Scientist: The target is a bacterial transcription regulator, a PadR N-terminal domain-containing protein.
Target sequence: MEFITRLEEMLLIAIWKLKEEAYGVSINKQVSKLSDKNYTIGSLYFSLDQLYRKGLIDKSHGEPTPERGGRRKIYYSLTPEGEKALEAVRSLHAKLWGGVPDSINWSE
Starting antibody, heavy-chain and light-chain variable domains, each numbered sequentially: VH: EVQLVQSGPELKKPGASVKVSCKASGYTFTYNFINWVRQAPGQGLEWMGWISTSRGKLTYADDFKGRFVFSLDTSVSTAYLQISSLKAEDTAVYYCERYNPFYNWGQGTLVTVSS VL: DIQVTQSPSSLSASVGDRVTITCITSTDVGTLFNWYQQKPGKVPKLLISGANRLQPGVPSRFSGSGSGTDFTLTISSLQPEDVATYYCLQRYGYPFTFGQGTKVEIK

Predicted structure:
């Protein structure tokens, strides 16, 4: 099983949280909020395309709207494989932090 | 309002075919997957498989590989289940269900196969 | 296939009783696990997704717990409208598999 990156994890979580409102701009806002970093839309689309190629997300085109100058939004959703990837990351985090106290004291 | 409206009940003879429709409204149909679930009379729920409404990728449970075919017509936001060479044991209610995150269900389509 | 063993197959309880339904999976399914309610003559309805996430409009007397292989649905105080068959579903591995169902009745 190939591990997903930290950015890929945040993208999958953002898509899950946003549900039907998961599109490029909204995902970018969610990931930037979670990470306290500014990502360009272009860099996020590259990572989203990689997730799509891996089969972890699907995408669909929404209807054109006047608010977007008639351009179609690309909406993203988790596949069952994407949900399994998130469960695998959650399991790994539990193993990595298992036995580590809430306040880390390396002198002990 | 999200709705999945299925076609009406069917009465068929063994060996015939049936095509159940599941028309979606109230959301972007190409967003996500449609599950198909069977419930034989007096029995529990059985997952038949799913179809991605965005890319058409299918997965069938093993018991449903062969005579059962999922398909889509995205121009009318409709998913289809076709069952060929009907047998008496195919008598059941067939449900379509929108996959994650909302899991909306169609009202079910009773297919009765009898001589 | 991932086997899902649901127990009990039926139960009868009084209004106000605490009701517990258990599902055990043959392999670790993480939290990719749902609970459904099917009232007599009605379509199934999702109660709980992700093992413990209560769906909008579902009364707070319903709760879900567990992860991995052991899962529990609890009705803290059974009401007359809770007469139904309850199903669990693992959605980790293909084919997705339902438990056999638990028929809940009022004494």
């Amino acid at each position: 099983m190939e591990f997903i990156t930290r950015l890929e994890e945040m993208l999958l979580i953002a898509i899950w949280k946003l549900k039907e409102e998961a599109y490029g701009v909204s995902i970018n806002k969610q990931v930037s909020k979670l990470s306290d970093k500014n990502y360009t839309i272009g860099s996020l689309y590259f990572s989203l395309d990689q997730l799509y190629r891996k089969g972890l997300i699907d995408k669909s085109h929404g209807e054109p709207t006047p608010e977007r100058g008639g351009r179609r939004k690309i909406y993203y959703s988790l596949t069952p494989e994407g949900e399994k990837a998130l469960e695998a990351v959650r399991s790994l985090h539990a193993k990595l932090w298992g036995g580590v106290p809430d306040s880390i004291n390396w002198s002990e | 309002e999200v709705q999945l409206v299925q076609s009406g009940p069917e009465l068929k003879k063994p060996g015939a075919s049936v095509k159940v429709s599941c028309k979606a409204s109230g959301y972007t149909f190409t967003y996500n997957f449609i599950n198909w679930v069977r419930q034989a009379p007096g029995q529990g729920l059985e997952w038949m498989g799913w179809i991605s409404t965005s890319r058409g990728k299918l997965t069938y449970a093993d018991d449903f590989k062969g005579r059962f075919v999922f398909s889509l017509d995205t121009s009318v936001s409709t998913a289809y289940l076709q069952i060929s060479s009907l047998k008496a044991e195919d008598t059941a209610v067939y449900y379509c269900e929108r996959y994650n995150p909302f899991y909306n269900w169609g009202q079910g389509t009773l297919v009765t196969v009898s001589s | 296939d991932i086997q899902v063993t649901q127990s009990p197959s039926s139960l009868s309880a009084s209004v106000g009783d605490r009701v517990t339904i258990t599902c055990i999976t043959s392999t670790d399914v993480g939290t990719l696990f749902n609970w459904y309610q099917q009232k007599p003559g009605k379509v199934p309805k999702l109660l709980i997704s992700g093992a413990n996430r209560l769906q909008p409009g579902v009364p707070s007397r319903f709760s879900g717990s567990g992860s991995g292989t052991d899962f529990t649905l609890t009705i803290s105080s059974l009401q007359p409208e809770d007469v139904a068959t309850y199903y669990c579903l693992q959605r980790y591995g293909y084919p997705f598999t339902f438990g056999q169902g638990t028929k809940v009745e009022i004494k």
No antibody discussed here has been made or tested; the structures and the binding effects are all computed predictions. The first step pairs two light-chain mutations, T31V in CDR-L1 and R53Y in CDR-L2. How does the pair fare?

Colleague: It ranks level with the starting design, which stays the incumbent. Light-chain T31 begins with a backbone H-bond to target E87 and side-chain H-bonds to E87 and R90. Valine has no hydroxyl, so those side-chain bonds go, and only a faint touch on the two residues remains. Light-chain R53 packs against target W16, while Y53 finds no lasting contact. The contacts don't explain why losing all this costs nothing in the prediction.

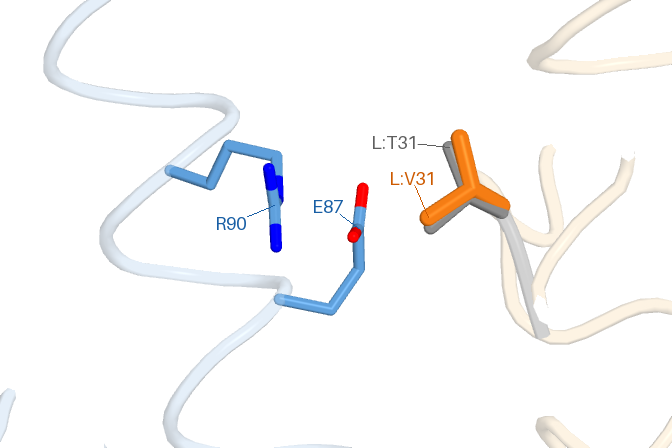
Light-chain T31V near target E87 and R90, with the old side chain in gray, the new one in orange and the target's residues in blue. The close-ups each come from a single predicted structure, whose polar contacts are dashed; the text follows the consensus of the predictions, so the two can differ.

Scientist: Now a step across both chains: heavy-chain R55Y in CDR-H2 with light-chain R91H in CDR-L3.

Colleague: By the model, this pair is far less likely to bind, and the incumbent stays. Before the change, heavy-chain R55 packs on target Y52, H-bonds to the backbone of I57 and forms a salt bridge with D58. Light-chain R91 has its own salt bridge, to target E83. With both arginines gone, the model no longer settles on a trustworthy arrangement of the complex, so there are no new contacts to read. Losing two positive charges that face acidic residues may be the cause, but the step can't say which mutation matters more.

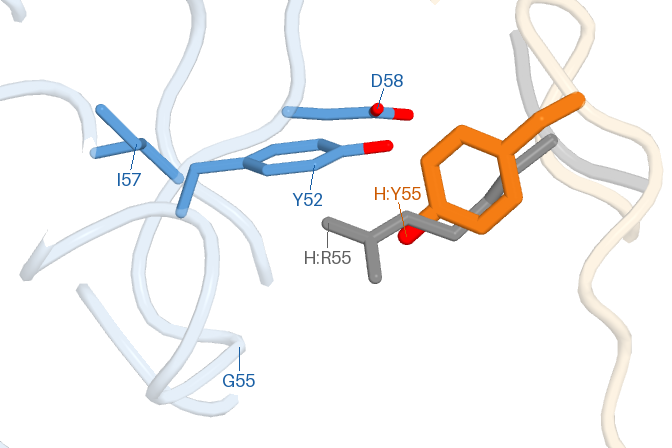
Heavy-chain R55Y, drawn with target Y52, G55, I57 and D58.

Scientist: What about heavy-chain F33N, a single mutation in CDR-H1?

Colleague: Predicted affinity is essentially unchanged, so the incumbent stays. F33 rests on target D58, T79 and P80; the smaller, polar N33 only grazes D58 and P80. Nearby, heavy-chain S52 loses its H-bond to D58 while S54 moves into contact with that same residue. That modest reshuffle may offset part of the loss. At the least, the prediction doesn't depend on an aromatic ring here.

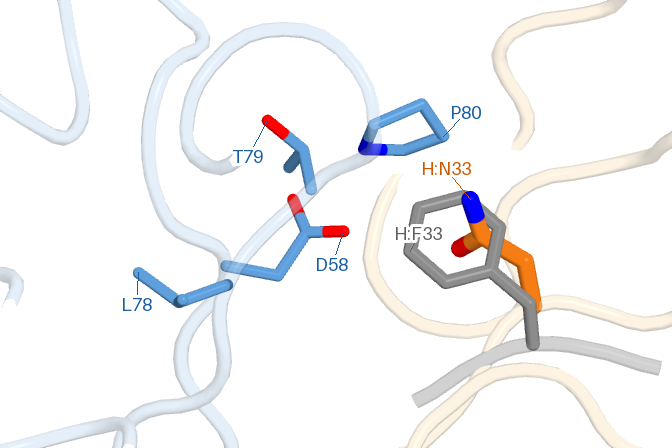
Heavy-chain F33N beside target D58, L78, T79 and P80.

Scientist: Back to heavy-chain position 55, this time with R55L alone.

Colleague: It is expected to bind about as well as the incumbent, which is kept. L55 still packs on target Y52, but it gives up the H-bond to the backbone of I57 and the salt bridge with D58, since leucine has neither charge nor polar groups in its side chain. The surviving nonpolar contact may be enough. This also bears on the R55Y and R91H pair: removing the arginine at 55 is not damaging in itself, although tyrosine there was never tried alone.

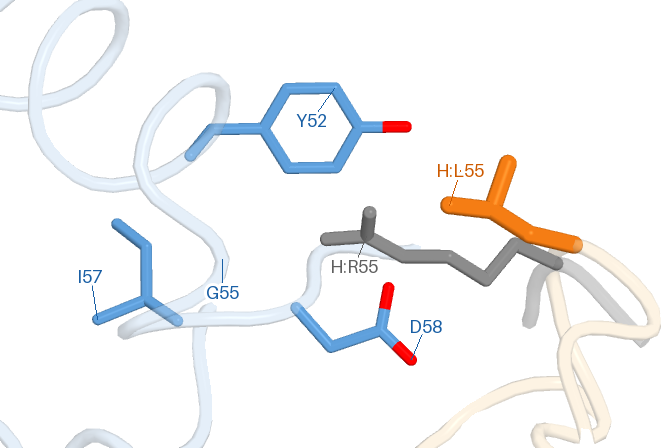
Heavy-chain R55L, shown with target Y52, G55, I57 and D58.

Scientist: And light-chain R53G, in CDR-L2?

Colleague: No real shift in the ranking, and the incumbent remains. Glycine has no side chain to reach target W16, so the packing that R53 provides disappears. The likely reading is that this contact, at the rim of the listed interface, contributes little to the prediction. It agrees with the earlier pair containing R53Y, which also lost W16 without a penalty.

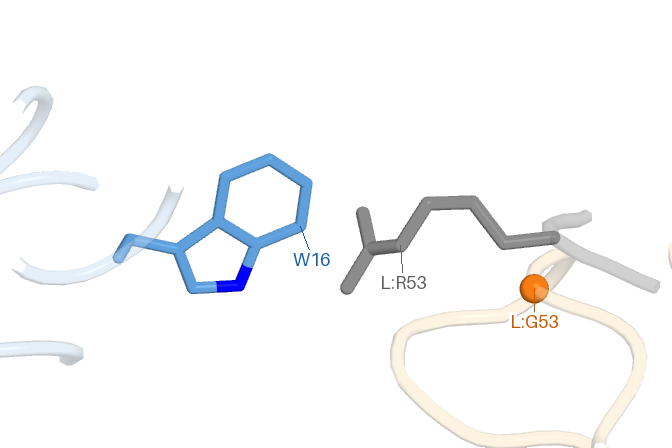
Light-chain R53G near target W16.

Scientist: Heavy-chain Y31L in CDR-H1 is the next mutation.

Colleague: This one is predicted to bind more tightly, and it becomes the new incumbent. Y31 packs on target K19, E20 and S77, and its side chain H-bonds to the backbone of K19. L31 faces a different patch: it packs on K59, S60, Y75, Y76 and S77, and its backbone H-bonds to S77. A plausible reason is that a nonpolar side chain suits the company of the two target tyrosines. Around it, heavy-chain S54 now packs on D58 and light-chain Y92 gains a backbone H-bond to K84, while heavy-chain S52 loses its H-bond to D58.

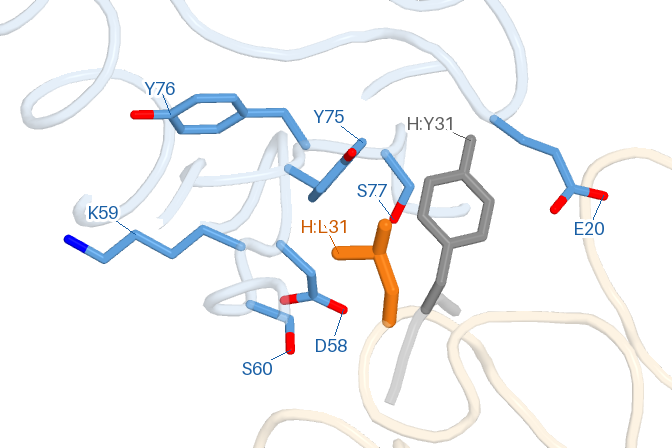
Heavy-chain Y31L with target E20, D58, K59, S60, Y75, Y76 and S77.

Scientist: With L31 in place, take light-chain T31S by itself.

Colleague: It ranks about equal to the incumbent, so it isn't carried forward. S31 keeps the backbone H-bond to target E87 and a side-chain H-bond to the same residue, but the one to R90 is gone. Heavy-chain P101 also loses its packing on K19. Serine retains threonine's hydroxyl, which probably explains why so much of the bonding survives.

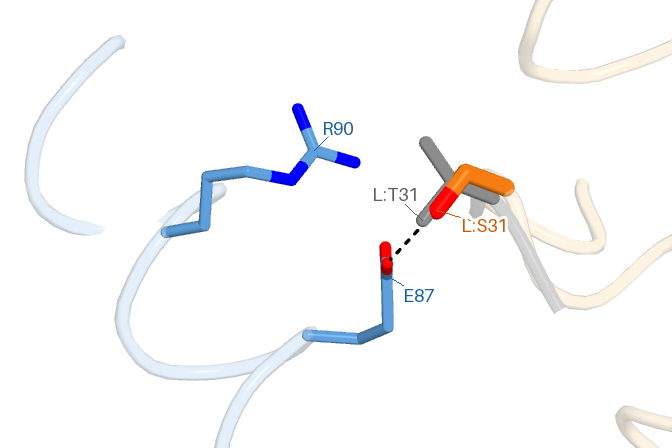
Light-chain T31S facing target E87 and R90.

Scientist: Then a pair: heavy-chain R55S in CDR-H2 and light-chain Y94D in CDR-L3.

Colleague: Together they are expected to make a weaker binder, and the incumbent holds. S55 reaches none of what R55 held: the packing on target Y52, the H-bonds to the backbone of Y52 and I57, and the salt bridge with D58. D94 loses the H-bond that Y94 makes to E81. Heavy-chain F33, S52 and S54 all pick up contacts with D58, though S54 gives up its H-bond to the backbone of K59. Putting a negative aspartate near acidic E81 may hurt, but the two mutations can't be separated here.

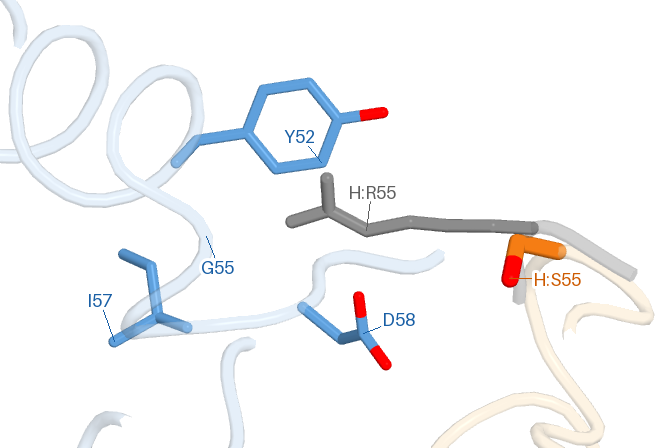
Heavy-chain R55S, drawn with target Y52, G55, I57 and D58.

Scientist: Heavy-chain R98S, in CDR-H3, comes alone. What does the model say?

Colleague: Predicted affinity falls, so the incumbent stays. R98 forms a salt bridge with target E20, and S98 makes no steady contact with the target at all. Heavy-chain S52 gains an H-bond to D58, which evidently doesn't compensate. Because nothing else was mutated, the drop belongs to this position, and the lost charge pairing is the likely reason.

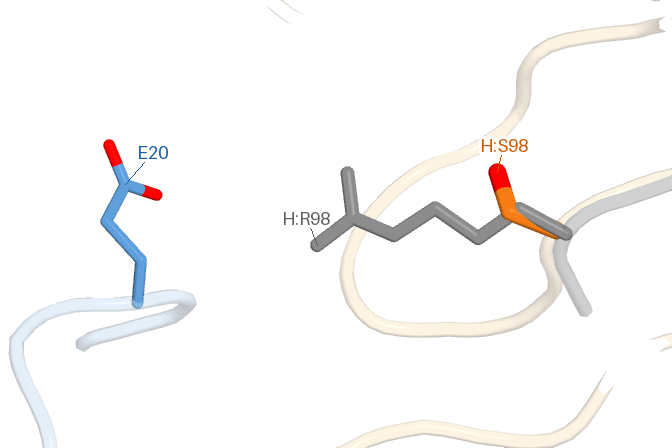
Heavy-chain R98S and target E20.

Scientist: Now heavy-chain F33L in CDR-H1, together with light-chain T31D in CDR-L1.

Colleague: The pair ranks far lower than the incumbent, which is kept. In the incumbent, F33 packs on target T79 and P80, and T31 H-bonds to E87 and R90. With both mutations, the model gives no dependable pose, so the new contacts can't be described. A negative charge placed beside E87 could be repelled, which makes T31D a suspect. This step alone doesn't clear F33L, though.

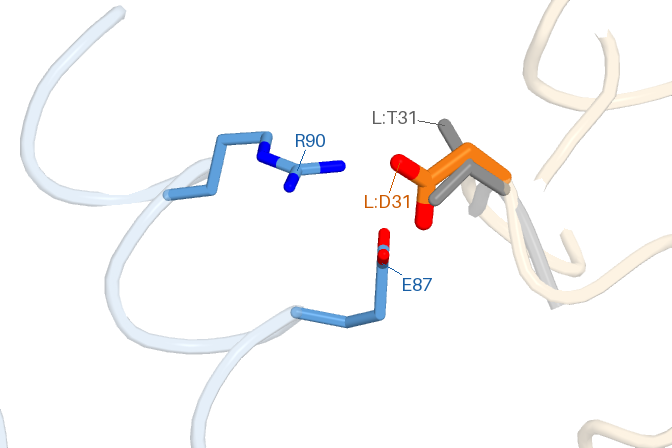
Light-chain T31D laid onto the earlier design's pose, with target E87 and R90.

Scientist: Next, two heavy-chain mutations, L31F in CDR-H1 and F102Q in CDR-H3.

Colleague: By the model, this version is less likely to bind, and the incumbent stays. F31 keeps its packing on target Y75, Y76 and S77 and its backbone H-bond to S77, but trades K59 and S60 for K19 and E20. Q102 loses the packing that F102 has on E20. Heavy-chain S54 also swaps its H-bond to the backbone of K59 for one to D58. Replacing a nonpolar ring with a polar side chain at 102 may contribute, but either mutation could be responsible.

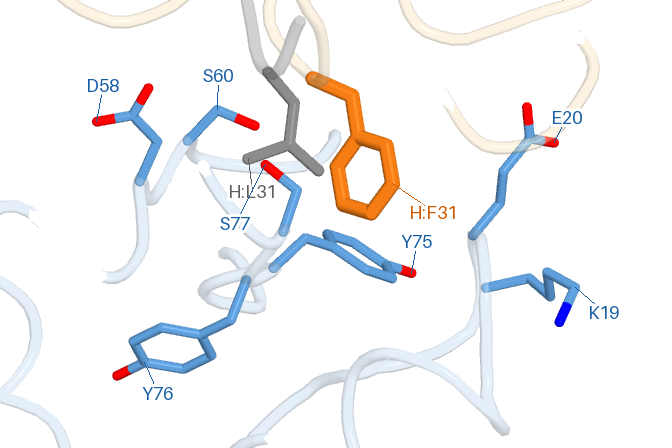
Heavy-chain L31F among target K19, E20, D58, S60, Y75, Y76 and S77.

Scientist: How about light-chain L32I, a small change of shape in CDR-L1?

Colleague: It makes no meaningful difference to predicted binding, and the incumbent is unchanged. Both L32 and I32 pack on target E83, K84 and E87. The two side chains are equally nonpolar and the same size, so a near-tie is unsurprising.

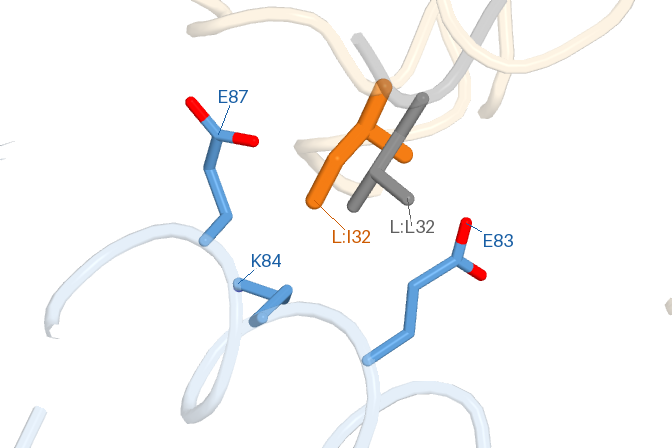
Light-chain L32I against target E83, K84 and E87.

Scientist: Another pair: heavy-chain L31K in CDR-H1 with light-chain Y92L in CDR-L3.

Colleague: This is predicted to bind more weakly, and the incumbent is retained. K31 keeps the backbone H-bond to target S77 but packs only on S60, leaving K59, Y75 and Y76. L92 merely grazes K84, where Y92 packs and makes a backbone H-bond. Heavy-chain T30 loses its H-bond to S60, and S54 exchanges its bond to the backbone of K59 for one to D58. A charged lysine is probably a poorer match than leucine for the two target tyrosines, but Y92L may share the blame.

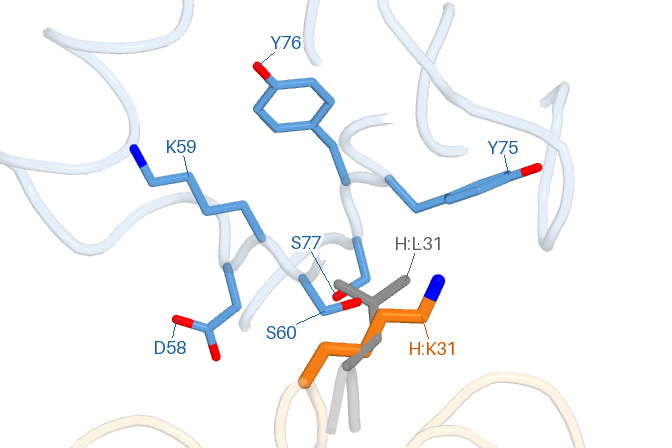
Heavy-chain L31K with target D58, K59, S60, Y75, Y76 and S77.

Scientist: Light-chain G30Y puts a large side chain into CDR-L1. Does it change anything?

Colleague: Hardly: it ranks alongside the incumbent, which stays. G30 just brushes target E87, whereas Y30 packs on both E87 and S91. The added contact brings no predicted benefit, and the contacts don't show why. It is a useful reminder that more touching isn't automatically better.

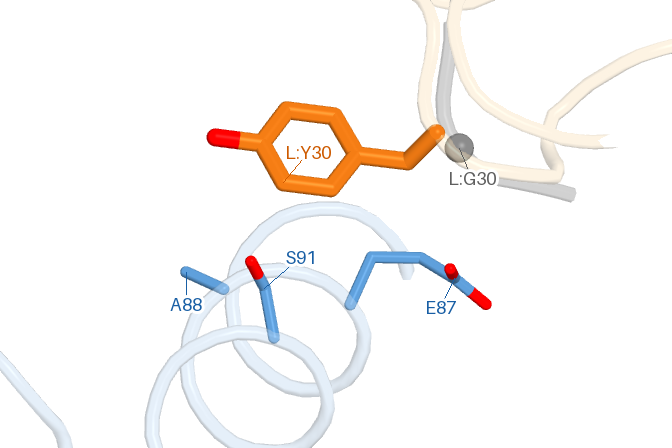
Light-chain G30Y near target E87, A88 and S91.

Scientist: Consider heavy-chain F33L again, now paired with light-chain T31S.

Colleague: The pair is expected to be a stronger binder, and it becomes the incumbent. L33 still packs on target P80 but leaves T79. S31 keeps every H-bond T31 had, to E87 and R90, and heavy-chain S52 gains one to D58. T31S alone changed nothing noticeable, so F33L may be what helps, or the two may work together; F33L was never tried alone. The result also shows that F33L is tolerated, which strengthens the suspicion against T31D in the earlier pair.

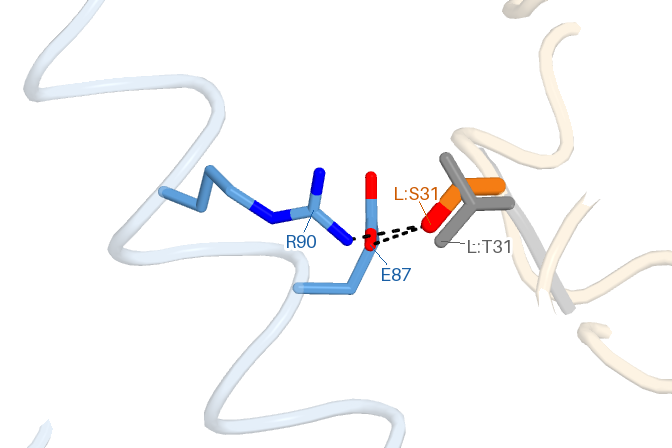
Light-chain T31S, in the step with heavy-chain F33L, beside target E87 and R90.

Scientist: And heavy-chain Y99D in CDR-H3 with light-chain Y94L in CDR-L3?

Colleague: The pair ranks lower, and the incumbent stands. Y99 packs on target P80 and E83 and H-bonds to E83; D99 only skims P80. L94 can't replace the H-bond from Y94 to E81. Heavy-chain N100 takes up packing and an H-bond with E83, but S52 loses its bond to D58 and S54 its bond to the backbone of K59. An aspartate close to acidic E83 is probably unfavorable, though the share due to each mutation is unknown.

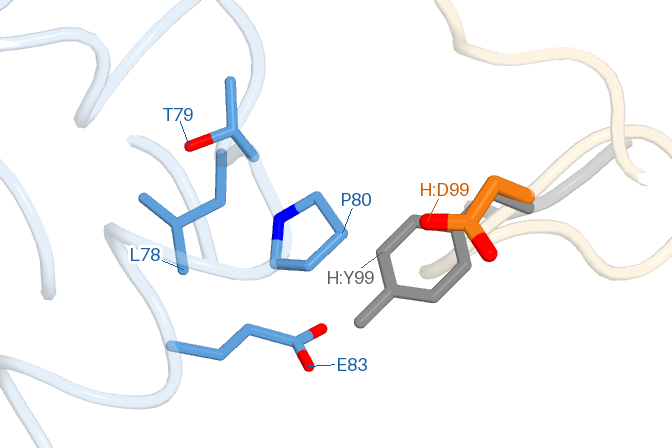
Heavy-chain Y99D with target L78, T79, P80 and E83.

Scientist: So which design ends up best, and how does it differ from the start?

Colleague: The best is the incumbent carrying heavy-chain Y31L and F33L and light-chain T31S. It is predicted to bind much more tightly than the starting design, though the model is only moderately confident in its interface.
Final antibody, heavy-chain and light-chain variable domains: VH: EVQLVQSGPELKKPGASVKVSCKASGYTFTLNLINWVRQAPGQGLEWMGWISTSRGKLTYADDFKGRFVFSLDTSVSTAYLQISSLKAEDTAVYYCERYNPFYNWGQGTLVTVSS VL: DIQVTQSPSSLSASVGDRVTITCITSTDVGSLFNWYQQKPGKVPKLLISGANRLQPGVPSRFSGSGSGTDFTLTISSLQPEDVATYYCLQRYGYPFTFGQGTKVEIK

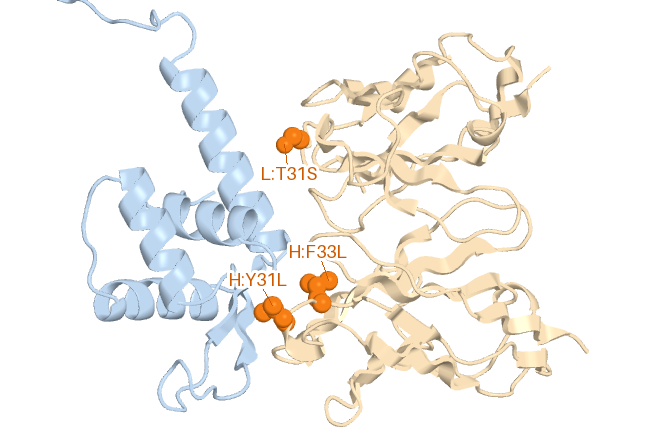
The whole final complex, with the target in pale blue, the binder in pale orange and the side chains that differ from the start as orange spheres.

Scientist: What does this target want from a binder?

Colleague: The predictions favor positive charge facing its acidic residues. Heavy-chain R98, opposite E20, has the clearest support, because serine there does harm on its own. Light-chain R91, opposite E83, looks worth keeping too, but it was changed only in a pair. Not every arginine matters equally: heavy-chain R55 can become leucine, and light-chain R53 can become glycine, at no predicted cost.

At heavy-chain 31, near Y75 and Y76, the predictions favor leucine. It beats tyrosine directly, while phenylalanine and lysine appear only in weaker pairs. Heavy-chain 33, over P80, accepts phenylalanine, asparagine or leucine, with leucine part of the best design. Light-chain 32 wants a nonpolar side chain, either leucine or isoleucine.

Light-chain 31 takes serine or threonine equally well, and even valine passed in a pair. Aromatic side chains at heavy-chain 99 and 102 and light-chain 92 and 94 seem worth keeping, although each was replaced only alongside another mutation.

Above all, avoid adding negative charge near E81, E83 and E87. All three aspartates tried there sat in losing pairs, with light-chain T31D the strongest suspect. Heavy-chain S52 and S54 and light-chain F96 also touch the target, but they were never mutated, so their importance remains open.